# A helical minibinder against a Persicobacter DUF2141 protein

The starting design was a 63-residue minibinder that laid two helices against loops of its target, a DUF2141 domain-containing protein from Persicobacter. All structures and binding outcomes here were computed, and none was measured experimentally.

Target sequence: MRTLITLILLSFACAAQAQSSLVVNVKGLSGPEGKVLFALFSTEEGFPKEWDKAYKQGNLSFSDGACRIVFDDLPEGTYAMMVAHDENDNGKIDTNFIGMPKEAVGISNYPKMGKPDFQKAKFTMNGQDKKTIEITVEKIFG

Starting binder: SVLEQIRINSSLILEMIYVLTDKAIKGEASREEIIKMLREIREETIDSIRQIRRLLIKELENQ

The binder's M16, V19, M37, E40 and I41 gathered around target F97, while N9, L12, E44, D47, S48 and Q51 met target F141. Below, residues numbered 95 or higher belong to the target, and all others to the binder. Each candidate was made from the parent sequence, the best design so far, and replaced it only if predicted to bind better.

## The surfaces facing F97 and F141

The first candidate, L12Q, replaced a helix 1 leucine that lay against target M100 and F141. Per the model, it greatly impaired recognition, and no reliable binding pose emerged. A polar amide was probably ill suited to these nonpolar neighbours.

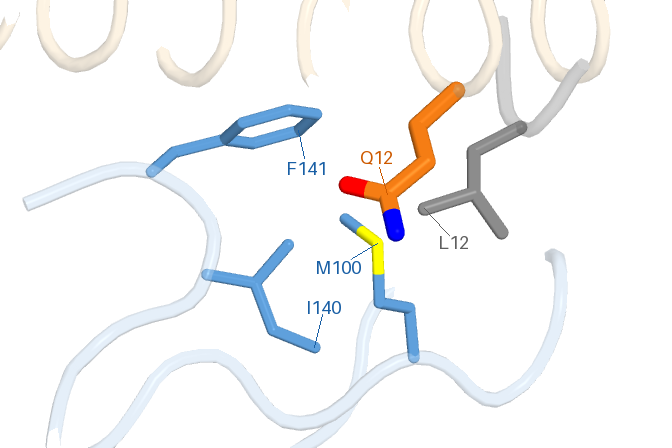
L12Q beside target M100, I140 and F141, with the old side chain gray, the new one orange and target residues blue. Dashes in these pictures mark polar contacts in a single prediction; a bond that most other predictions lack is treated as absent in the text.

M37R, E40K, I41V and D47I altered helix 2, where the first three positions touched F97, E40 also hydrogen-bonded to its backbone, and D47 touched F141. The predicted call was sharply reduced binding, with no dependable pose. Added positive charge near target K102 may have contributed.

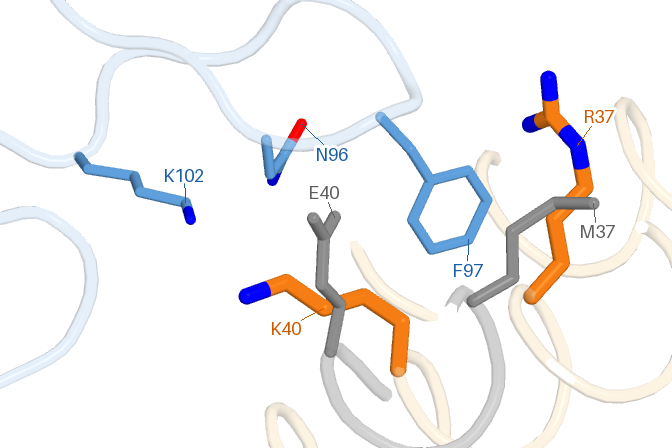
E40K and M37R with target N96, F97 and K102.

E15L exchanged a helix 1 glutamate resting on I98. Predicted binding showed a large loss, and the binder could not be placed with confidence. The contacts did not explain this, since leucine would ordinarily suit an isoleucine neighbour.

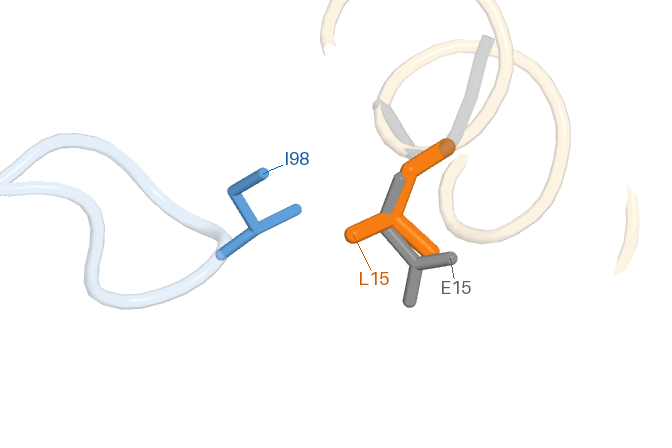
E15L, overlaid on the parent's pose, near target I98.

N9L, V19T, I41H and E44D came together. N9 had touched F141, V19 and I41 had touched F97, and E44 had hydrogen-bonded to N96. Judged against the parent, the set conferred much weaker modelled binding and an uncertain pose. More polar groups around F97 were one possible cause.

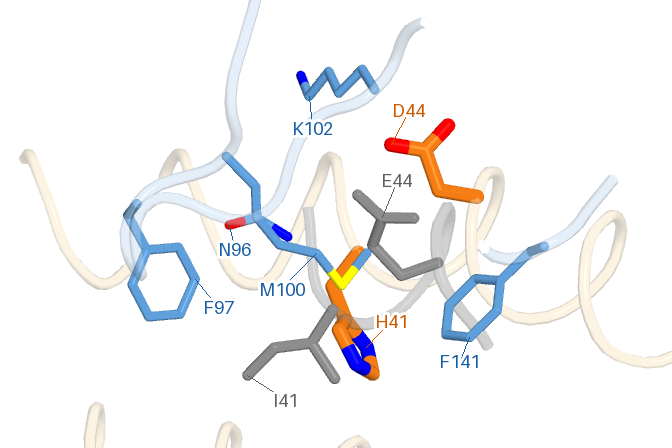
E44D and I41H, overlaid on the parent's pose, with target N96, F97, M100 and F141.

E40R and E44Q removed the acids that hydrogen-bonded to the F97 backbone and to N96. The model indicated severely impaired recognition, without a settled pose. Either the charge reversal or disturbed hydrogen bonding could have been responsible.

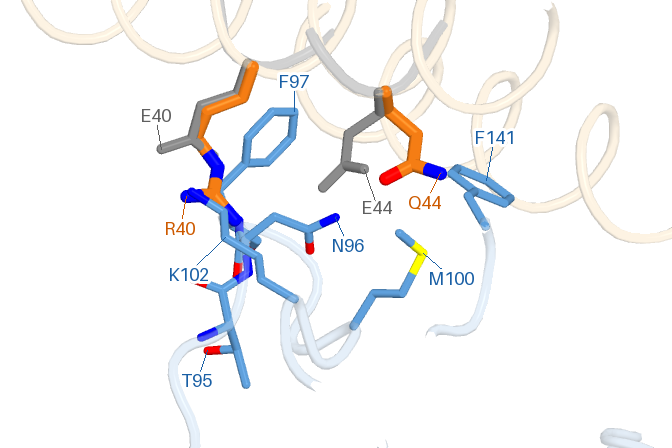
E40R and E44Q, overlaid on the parent's pose, with target N96, F97, M100 and K102.

V19L and S48V enlarged residues touching F97 and I98, and F141, respectively. The prediction was far weaker binding, with no trustworthy pose. Valine's branching may have crowded F141, but neither substitution was tested alone.

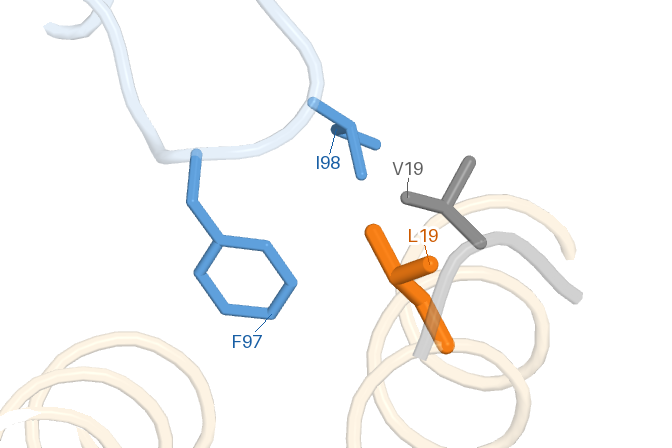
V19L beside target F97 and I98.

## Helix 1 and its neighbouring loops

I8Y changed a residue that had no consistent target contact. Modelled binding showed a clear gain, and this candidate became the parent sequence. Y8 reached G114, K115 and P116, although M16 lost contact with N96. The broad ring probably helped by covering backbone and proline surface that isoleucine could not reach.

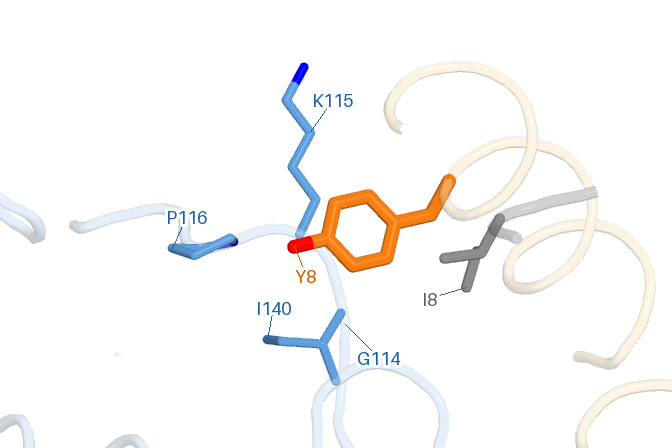
I8Y with target G114, K115, P116 and I140.

Y8K, I13M, M16G and E44D altered that tyrosine, I13's contact with F141, M16's with F97 and I98, and E44's bond to N96. Against the parent, they conferred greatly diminished predicted binding and no reliable pose. Losing both the ring and the methionine plausibly removed too much packing.

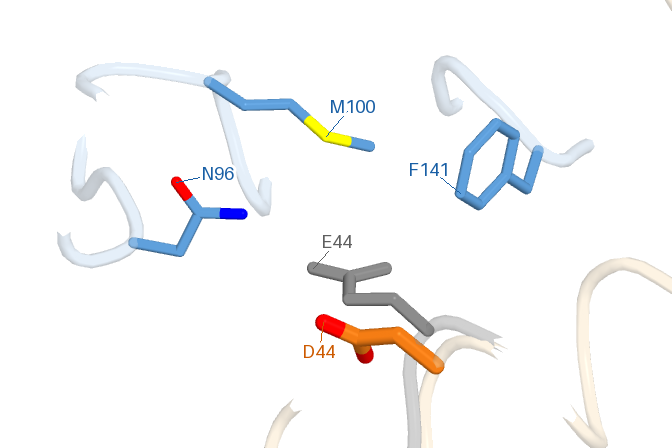
E44D, overlaid on the parent's pose, with target N96, M100 and F141.

Y8I and V19E restored isoleucine where tyrosine had met G114 through P116, and replaced the valine against F97 and I98. Per the model, recognition suffered badly. I8 made no lasting contact, while E19 still touched both neighbours. Placing a charge on that nonpolar surface probably compounded the loss of the ring.

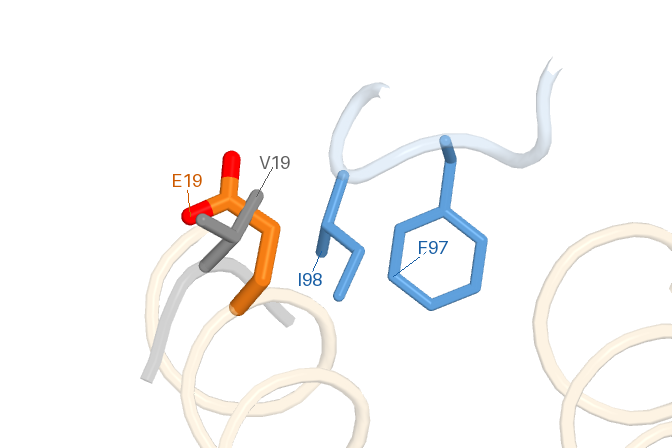
V19E beside target F97 and I98.

The next candidate combined Q5F, L12V, M37S and D47T. Q5 had grazed M113 and I140, L12 had touched M100 and F141, M37 had met F97, and D47 had met F141. The predicted call was a steep reduction in binding. The three smaller residues kept their partners, but S48 and Q51 lost F141, suggesting a poorer fit along helix 2.

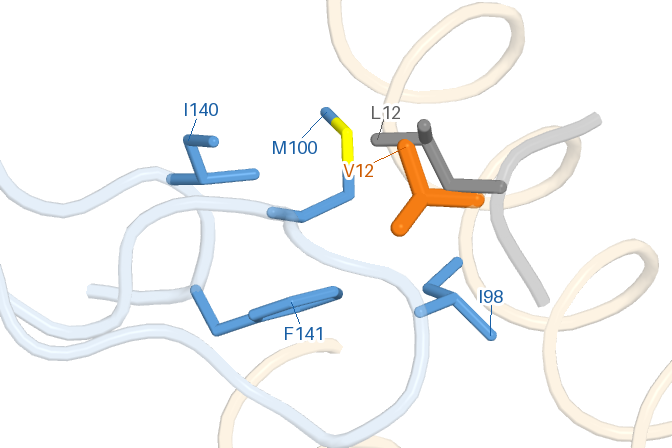
L12V with target I98, M100, I140 and F141.

L12F enlarged the leucine against M100 and F141. The computed result was a clear loss of binding. F12 kept both contacts and added I140, while Q51 lost its hydrogen bond to the I140 backbone. The ring may have been too bulky for this site.

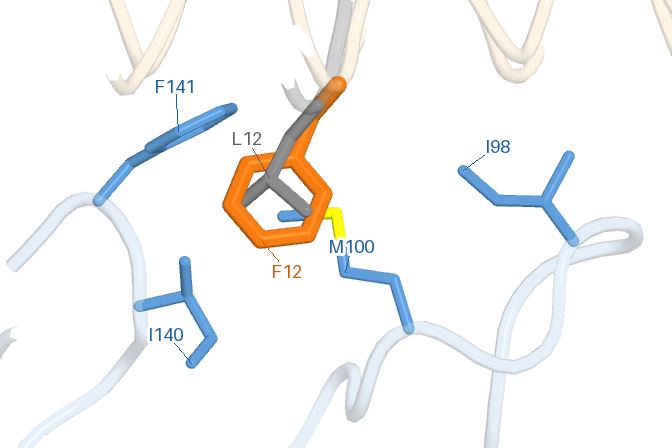
L12F with target I98, M100, I140 and F141.

## Around the N96 to K102 loop

E40L replaced a glutamate that, in this parent, touched F97, hydrogen-bonded to its backbone and formed a salt bridge with K102. It conferred much poorer predicted binding, and the pose became uncertain. Leucine could offer packing but neither polar interaction, which probably mattered.

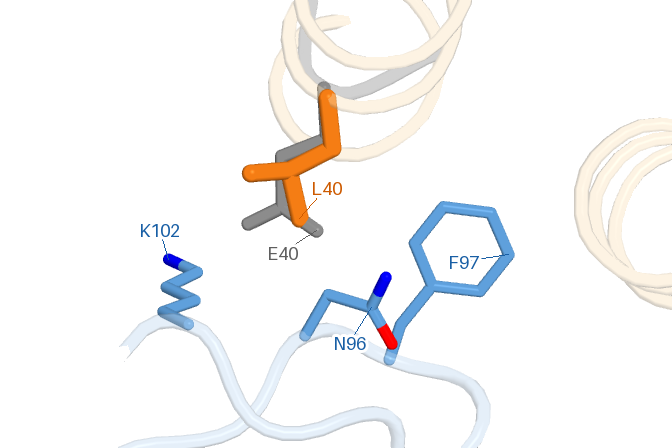
E40L, overlaid on the parent's pose, with target N96, F97 and K102.

E40R reversed the charge of the same glutamate. The model indicated greatly impaired recognition, again without a dependable pose. Arginine could have been repelled by K102, and together with the leucine result this suggested a preference for an acid.

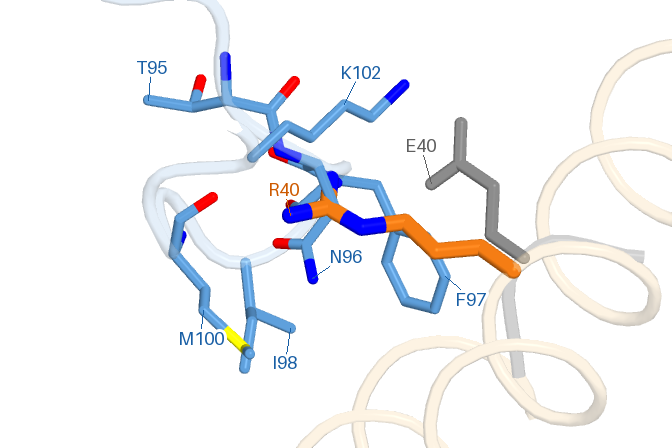
E40R, overlaid on the parent's pose, with target N96, F97, I98 and K102.

N9G, V19Y, L20V and E44V came next. N9 had touched F141, V19 had met F97 and I98, L20 had grazed F97, and E44 had bonded to N96 while lying against M100 and F141. The predicted call was enhanced binding, and all four entered the parent sequence.

Y19 and V44 kept their predecessors' nonpolar partners, V20 settled against F97, and G9 only brushed F141. Y8 added M113, and E40 exchanged its K102 salt bridge for a hydrogen bond to N96. An aromatic at 19 and an uncharged residue at 44 plausibly suited their hydrophobic surroundings, though no single substitution could be credited.

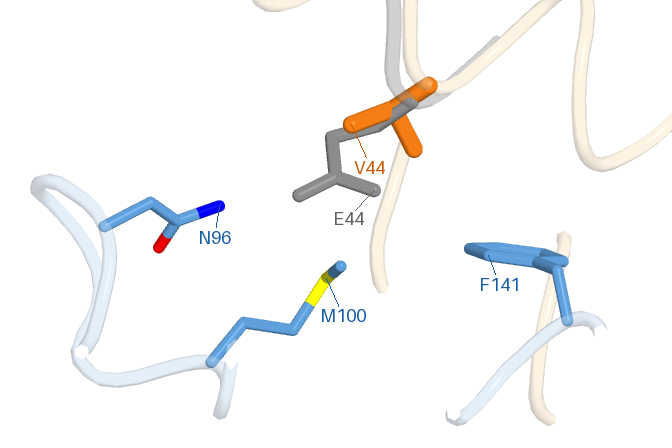
E44V with target N96, M100 and F141.

## Across the M100, M113 and F141 surfaces

L12F and Q51A changed residues that now touched M100 and F141, respectively. Modelled binding showed a clear loss relative to the parent. F12 met I98, M100 and I140, and A51 still touched F141, but I13 and D47 lost it. As before, the larger ring may have displaced nearby contacts.

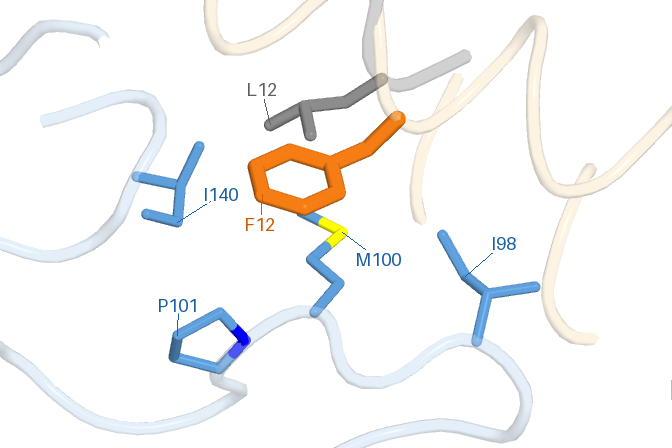
L12F with target I98, M100, P101 and I140.

Q5F, E15Q, M37V and R54I replaced residues that touched K112, I98 and F97 and hydrogen-bonded to the F141 backbone, in that order. They conferred greatly diminished predicted binding. The binder adopted a different pose, with Q15 against K115, V37 against N96, F97 and I98, and I54 lacking a steady partner. The rearrangement obscured any individual cause.

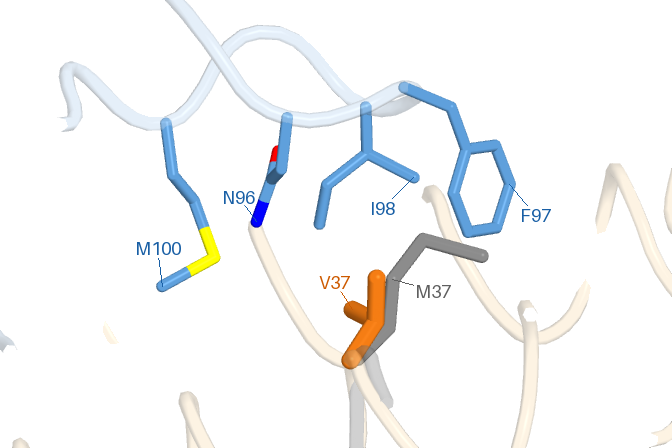
M37V, with the parent overlaid on the new pose, near target N96, F97, I98 and M100.

Y8G, E15D, M37V and D47E altered contacts with the M113 to P116 loop, I98, F97 and F141, respectively. Per the model, recognition was severely impaired, and no reliable pose remained. Removing the tyrosine ring was a likely contributor.

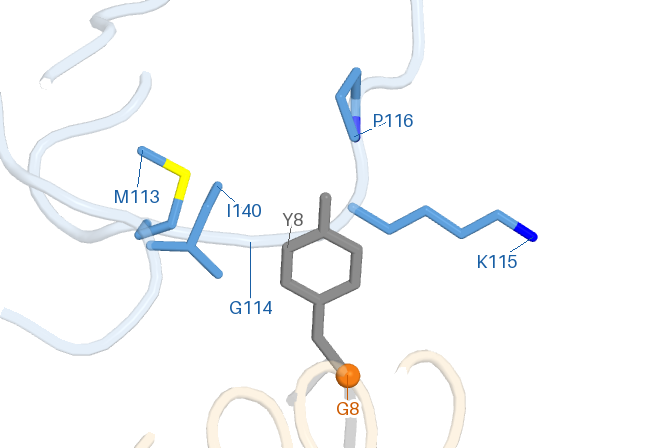
Y8G, overlaid on the parent's pose, with target M113, G114, K115, P116 and I140.

S10N and Q51A changed a serine without a consistent partner and the glutamine against F141. The predicted call was enhanced binding, and both were kept. N10 grazed F141 and A51 stayed against it. Q5 moved from K112 to M113 and hydrogen-bonded to E138 and the I140 backbone, while E15 lost I98. Those bonds may have helped, but the two substitutions' effects could not be separated.

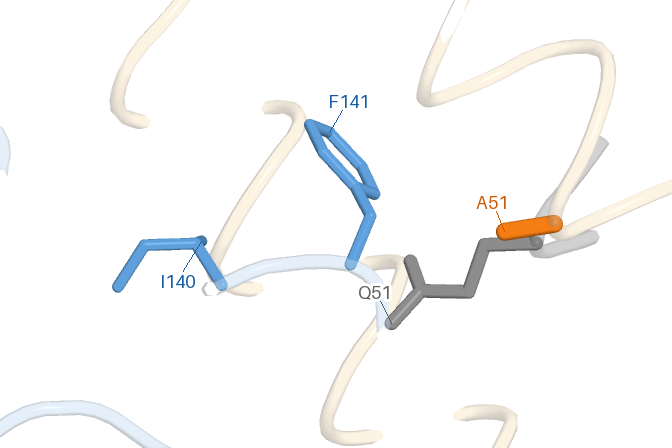
Q51A beside target I140 and F141.

## The resulting interface

This last candidate was the best overall. It carried I8Y, N9G, S10N, V19Y, L20V, E44V and Q51A, and was predicted to bind far better than the starting design, with a confidently modelled interface.

Final binder: SVLEQIRYGNSLILEMIYYVTDKAIKGEASREEIIKMLREIREVTIDSIRAIRRLLIKELENQ

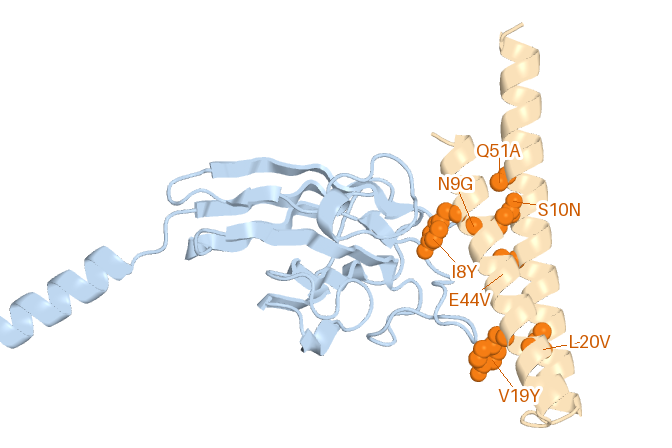
The final complex, with the target pale blue, the binder pale orange and side chains that differ from the start as orange spheres.

The predictions favored largely nonpolar cover for the target's two phenylalanines. Binder M16, Y19, M37 and I41 surrounded F97, while I13, V44, D47, S48 and A51 met F141, whose backbone bonded to R54. Tyrosine at 8, spread over M113 through P116, was the only substitution to improve predicted binding alone. Q5 supplied hydrogen bonds at the edge.

The predictions also favored leucine at 12, against M100, over either glutamine or phenylalanine. They favored glutamate at 15 over leucine, and at 40 over leucine or arginine, although the final contacts explained neither preference fully. On weaker evidence from combined substitutions, they argued against a charge at 19 and against trimming the methionines beside F97.